# Shaping a minibinder against RcsB

The target is RcsB from Pseudomonas, a NarL-family response regulator associated with capsule synthesis. Its site is formed mostly by helices and loops, with hydrophobic side chains lying among charged ones.

Target sequence: MKKIKIVLADDHAVVLMGVRGVLERHPQYQVACEARSSGELVSALQREEFDIAITDFSMPGDEVYGDGVRFIGYLVRNFPKVKFLVFTMLSNRLVLDRLFELGVAGVVRKDAGMAQLLSTLDALGKGRCLVRSGFRNGEAEAREGELRRRLESLSVKEYEVLRLFVSGLRVSDIARLLKRSDKTISAQKSSAKRRLGVKTDQELLACCLEGHFFD

Starting 71-residue minibinder: SDQEEIAELKEAIREGKQEFQELSNKYEAWADSPEGGNLAKRQNYKLRLRSIFLMIRYLETELAAAQARAQ

Co-folded model of the target and the binder:
Amino acid sequence: MKKIKIVLADDHAVVLMGVRGVLERHPQYQVACEARSSGELVSALQREEFDIAITDFSMPGDEVYGDGVRFIGYLVRNFPKVKFLVFTMLSNRLVLDRLFELGVAGVVRKDAGMAQLLSTLDALGKGRCLVRSGFRNGEAEAREGELRRRLESLSVKEYEVLRLFVSGLRVSDIARLLKRSDKTISAQKSSAKRRLGVKTDQELLACCLEGHFFD
Amino acid sequence: SDQEEIAELKEAIREGKQEFQELSNKYEAWADSPEGGNLAKRQNYKLRLRSIFLMIRYLETELAAAQARAQ
């Protein structure tokens, strides 16, 4: 019987150990490699073929590949035979929706538990994709829906600039991280503000932080 | 076996607690530094600490279940 070959990526060893332990109780899965960084994940994918890659959204410190939406997009484009499952603490619905648009096969929140991870992997093994887990509902969803609609008008580049800015990075830091000029980053931030209908950086921060879109 | 599972879980929990302590120490040192006002880095520390904490709690639950099965 052919096992589903999996690579795990997370910058915390305890997460890798926990996920490996769960998966190895199920004979249909083979955890063939672990990666502690974006660079290690890419190296593993270049060296070996995998059916599924389970990766965290945020793996800071890699200056070559970075992390986040840009890195996940790179993975999906460059390794199209691999099904990418994002396993993350992130709860921002707009980011999660964007990941599905990029072509990730599934997203599971770490606080949804290991049973949800297993359920999602089972669905992927049966050829189902775009599985969402752990999303909250309610009146906050209606307000988030309006902000989400406005955020959907942003380009991918504008969205990443906005995410990094809301997280507290200066324009110069963002420019260095994304390998763009300070002028380009400033223009992209201004375009994002205009599309969101806010005039000041304070309004932008308040709007995005209140909605929890970049947690 | 149950005894092998218990031993592996105990070691994983020990390593996770060490990783939590090391990251917590880095966070406190950074927070006390001139750069301690950087909200992006503070948020990154918080998410990483929460990720480790939740996994330790999961492993502790698994350990308790394995110990109960071994009785």

All structures and binding effects here are computed, not measured.

At the start, the binder's first helix reaches target H12, A13, V14 and M17, while its second lies against a surface including target V14, M89 and M114. Each trial changes the parent, the best binder so far, and is compared with it.

## Trial 1

Do N44->H and E62->R hurt binding? Yes, predicted binding weakens, so the parent stays. Binder N44 only grazes target S58 and P60, but E62, on helix 2, forms a salt bridge with target R25. Arginine would plausibly turn that attraction into repulsion, though the variant cannot be placed reliably.

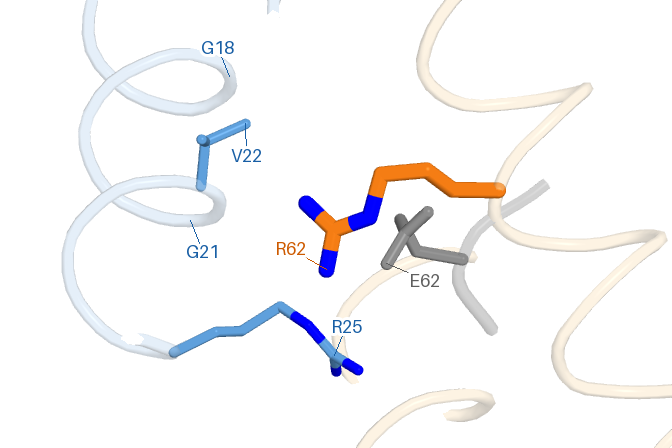
E62->R, with the old side chain gray, the new one orange, and target G18, G21, V22 and R25 blue. Throughout, dashed lines are the polar contacts of just the one model drawn; the text counts only contacts that most of the models share.

## Trial 2

Do G16->Y and S51->E do anything to binding at all? Yes, they greatly weaken it in the prediction, and both are dropped. In the parent, G16 sits at the edge of target V14, and S51 hydrogen-bonds to target K110. The variant's pose is uncertain, but both small residues may occupy spaces too tight for their replacements.

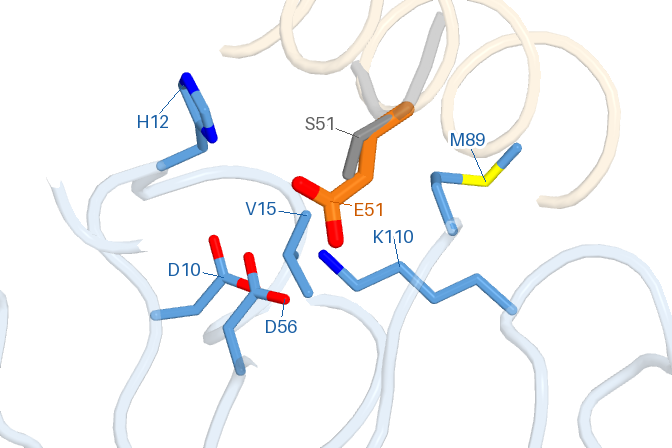
S51->E laid onto the parent's pose, with target D10, D56, M89 and K110.

## Trial 3

Up, down or flat: where do E8->R and A12->S send binding? Up, by prediction, making this the new parent. Both sit on helix 1, where position 8 holds no lasting contact before or after. Binder A12 only brushes target V14 and M17, whereas serine rests against M17. That closer fit may help, but the changes are not tested separately.

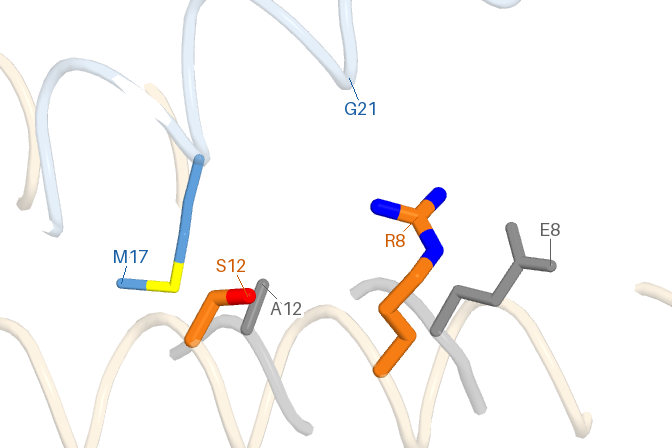
A12->S and E8->R, with target M17 and G21.

## Trial 4

What happens to binding with E19->R and K41->I? It is predicted to fall steeply, so neither is kept. Binder K41 hardly reaches target V166. Binder E19, however, lies against target H12 and A13, hydrogen-bonds to the backbone of A13 and V14, and pairs with R36. Arginine cannot accept those hydrogen bonds and would face a like charge, which may explain why no dependable pose emerges.

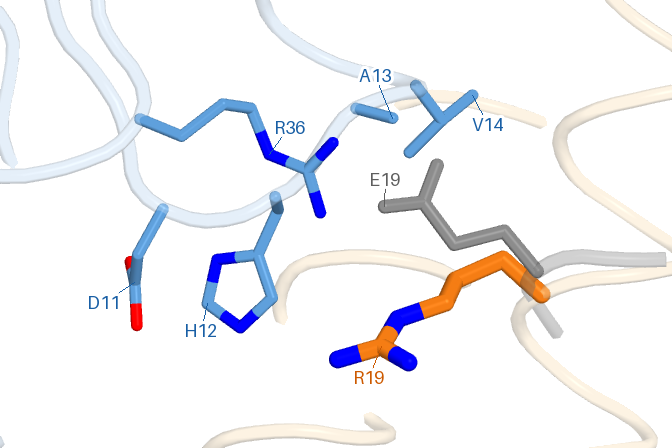
E19->R, with target H12, A13, V14 and R36.

## Trial 5

Suppose a colleague says E15->M with L54->M binds more poorly than the parent: would you agree? No, predicted binding is comparable, and the parent stays. Binder position 15 still meets target M17, and position 54 still meets target M89 and D111. Flexible methionine seems to reproduce the existing packing.

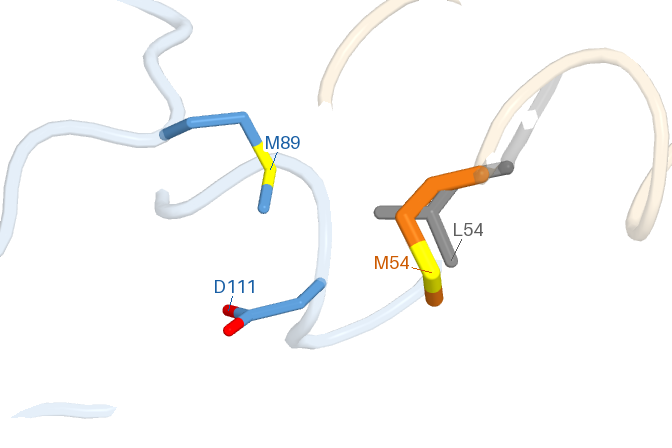
L54->M, with target M89 and D111.

## Trial 6

Is E15->Y with I52->Y an improvement? No, it is a large predicted step backward and is set aside. In the parent, E15 touches target M17, while I52 nestles against target H12 and V14. Bulky rings may crowd this patch, though the variant's placement is too uncertain to show it.

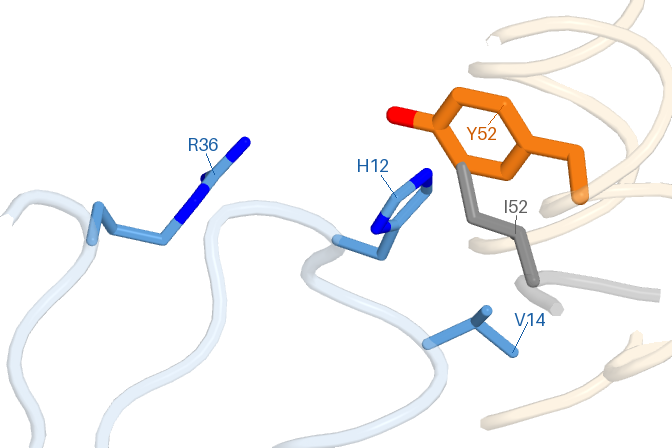
I52->Y, with target H12, V14 and R36.

## Trial 7

Do R48->F and L54->H hurt binding? Yes, severely in the prediction, so the parent stands. On its second helix, R48 leans on target H12, and L54 on target M89 and D111. Rigid rings may fit poorly where these open-chain residues lie, but there is no trustworthy pose to check.

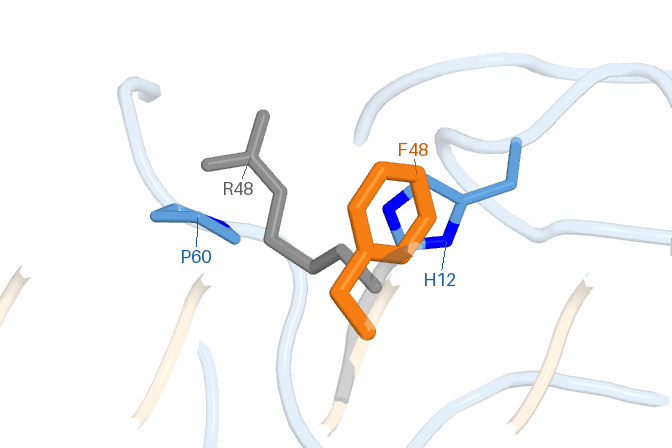
R48->F, with target H12 and P60.

## Trial 8

Do N44->Y and Y58->E affect binding at all? Yes, modelled binding weakens sharply, and both are discarded. Binder N44 merely skims target S58, while Y58 covers target V22 and M114. The new contacts are unresolved, but swapping an aromatic ring for a charge beside those hydrophobic residues is a plausible cost.

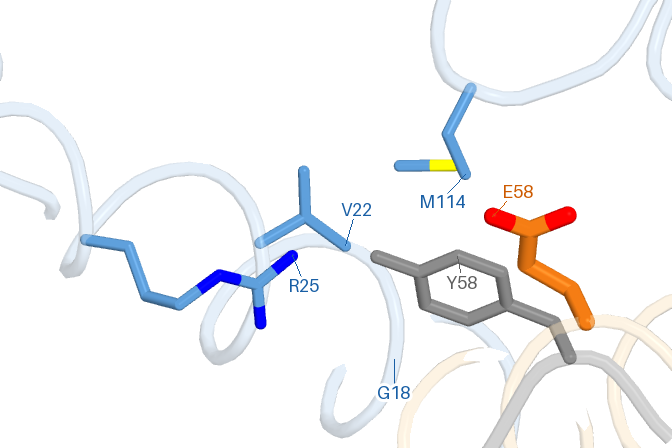
Y58->E, with target G18, V22, R25 and M114.

## Trial 9

Up, down or flat: what do E15->V and E28->F do to binding? Up, by a wide predicted margin, and both are carried forward. Valine keeps the contact with target M17, offering it a wholly nonpolar neighbour. Farther along helix 1, where E28 has no stable partner, phenylalanine meets target F165, G168 and L205.

The binder also repositions: its F20 reaches target Q202 and A206, its Y27 hydrogen-bonds to the backbone of target V166, and its I52 leaves target V14. Broader hydrophobic burial may explain the gain, which belongs to the pair.

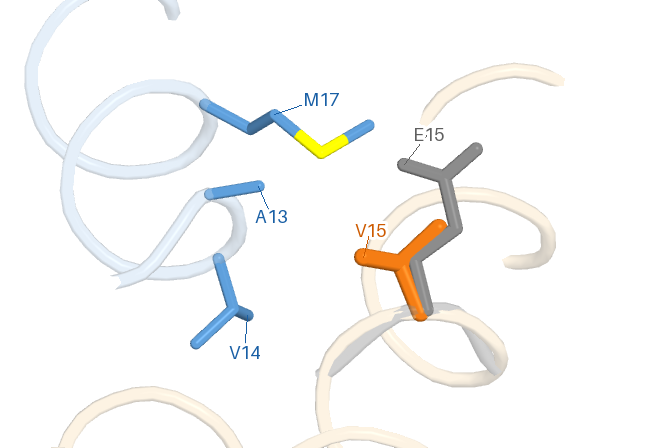
E15->V, with the old binder laid onto the new pose beside target A13, V14 and M17.

## Trial 10

What happens to binding with R57->E and T61->I? It is expected to stay put, so the parent remains. Binder position 57 loses its salt bridge to target E210, and position 61 its faint touch on target E139. Other contacts with target E210 and L205 lapse, while binder R48 gains a bridge to target D11. Either that compensates or the lost contacts matter little.

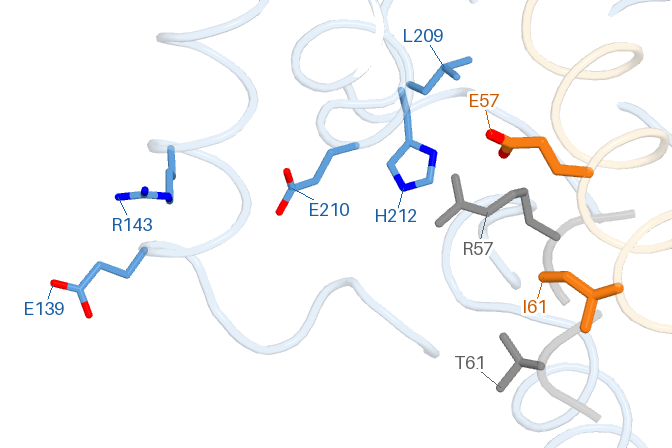
R57->E and T61->I, with target E139, R143 and E210.

## Trial 11

A colleague thinks K46->Y with M55->T binds more poorly than the parent: does the prediction agree? Yes, it does, and neither is kept. Binder Y46 retains the lysine's contact with target L209 and adds a hydrogen bond to D215. But binder M55 spans target V14, V15, G18 and M114, and the shorter threonine reaches only the valines. Underfilling that hydrophobic patch may outweigh the new bond, although contacts elsewhere rearrange too.

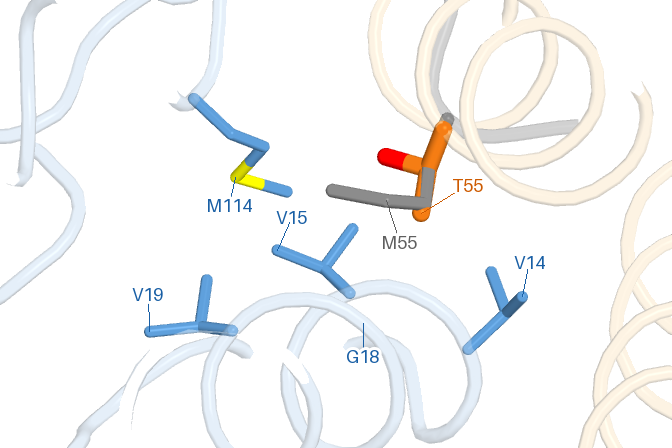
M55->T, with target V14, V15, G18 and M114.

## Trial 12

Do F28->Q and R57->F do anything to binding? Not really: the prediction is neutral, and the parent stays. Neither new side chain engages the target, so F28's hydrophobic contacts and R57's bridge to target E210 disappear. The binder moves, also losing the contacts its F20 and Y27 gain in trial 9. These losses do not explain a neutral result, and they caution against crediting that earlier gain to F28 alone.

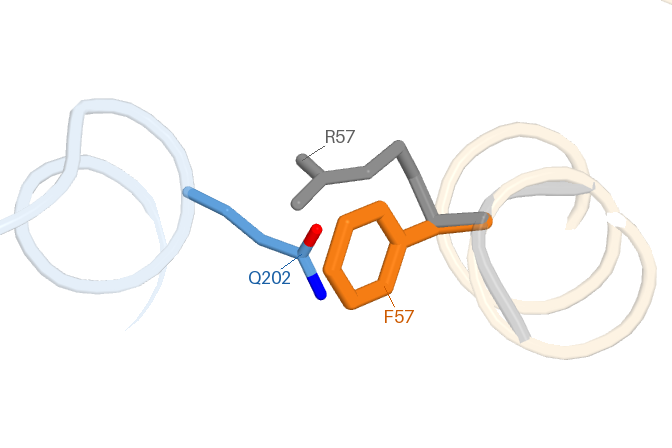
R57->F, with the old binder laid onto the new pose near target Q202.

## Trial 13

Is S12->A with L54->V an improvement? Yes, a predicted improvement, and it becomes the parent. The restored alanine keeps serine's contact with target M17. Valine holds leucine's contacts with target M89 and D111 and adds K110. Nearby, binder L47 gains target L90, and binder R50 trades target E210 for L209. A compact side chain may let helix 2 settle closer, though alanine could contribute too.

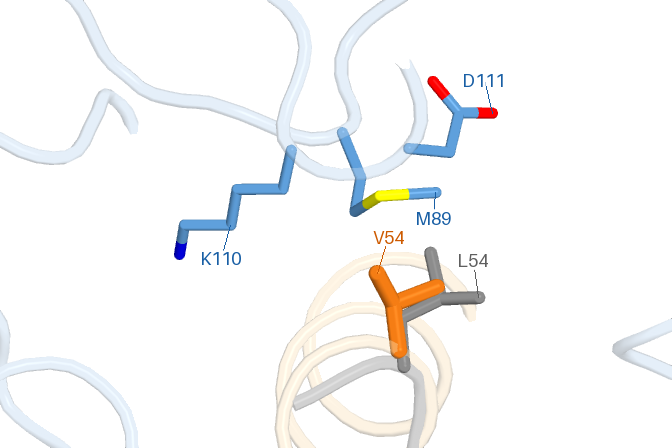
L54->V, with target M89, K110 and D111.

## Trial 14

Do E11->Y and L49->E hurt binding? No, predicted binding is essentially unchanged, and the parent is retained. Tyrosine turns a glancing approach to target M17 into packing, while glutamate gives up leucine's hold on target L209. As the binder shifts, its I52 regains target V14, but its F20 leaves target A206 and its Y27 loses the bond to target V166. Gains and losses may cancel.

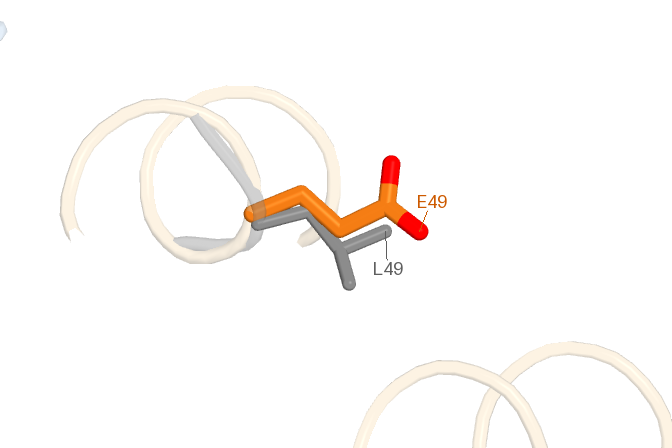
L49->E, with the old binder laid onto the new pose and no target residue near enough to draw.

## Trial 15

Up, down or flat: how do V15->L and F53->Y affect binding? Down, by prediction, so both are dropped. Binder position 15 still touches target M17. Binder F53 lies against target A206 and E210, whereas tyrosine keeps only A206, and contacts of binder Y27 and D32 also slip. The added hydroxyl or the larger leucine may disturb the fit.

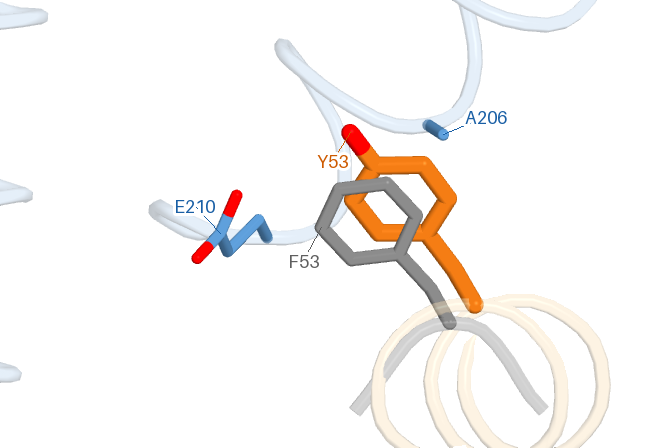
F53->Y, with target A206 and E210.

## Trial 16

What happens to binding with S51->V and F53->G? It is predicted to drop sharply, and the parent stands. Valine contacts target M89 and K110 but cannot supply serine's hydrogen bond to K110. Glycine removes the ring lying against target A206 and E210 and may loosen helix 2. Either loss could matter, and new contacts elsewhere do not appear to compensate.

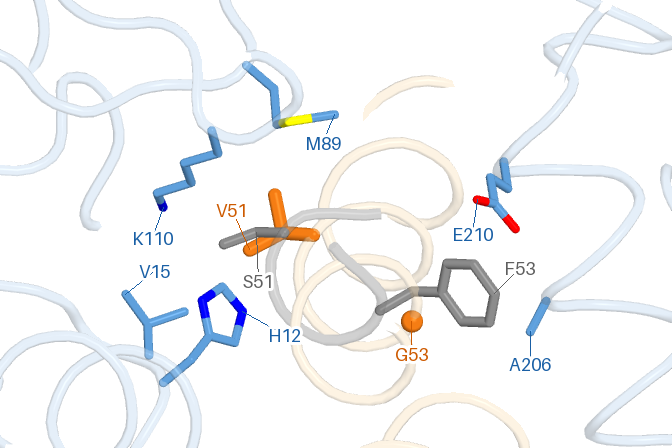
S51->V and F53->G, with target M89, K110, A206 and E210.

## What the target wants

The best design overall comes from trial 13. It carries E8->R, E15->V, E28->F and L54->V, and is predicted to bind far better than the start.

Final sequence: SDQEEIARLKEAIRVGKQEFQELSNKYFAWADSPEGGNLAKRQNYKLRLRSIFVMIRYLETELAAAQARAQ

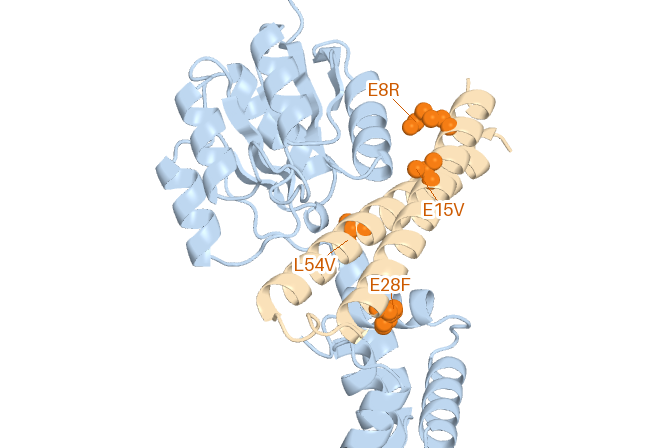
The final complex, with the target pale blue, the binder pale orange, and side chains differing from the start as orange spheres.

Because changes come in pairs, each positional preference is an inference. The predictions favor keeping the binder's polar anchors: E19 against target R36 and the backbone of A13 and V14, a small S51 bonded to target K110, and an acidic E62 facing target R25.

They also favor hydrophobic side chains sized to their places. On helix 2, that means a long M55 across target V14, V15, G18 and M114, aromatic F53 and Y58 against target A206 and V22 respectively, and a compact V54 beside target M89. On helix 1, V15 beside target M17 accompanies F28 in the largest gain, although F28 is replaceable in one pairing. Binder positions 49, 57 and 61 also appear tolerant.

The predictions disfavor charge reversal at binder positions 19 and 62, shrinking 53 or 55, and an acid at 58. Variants that replace S51 or put rings at 15, 16, 48, 52 or 54 also fare poorly, suggesting that this part of the interface rewards close fit over added bulk.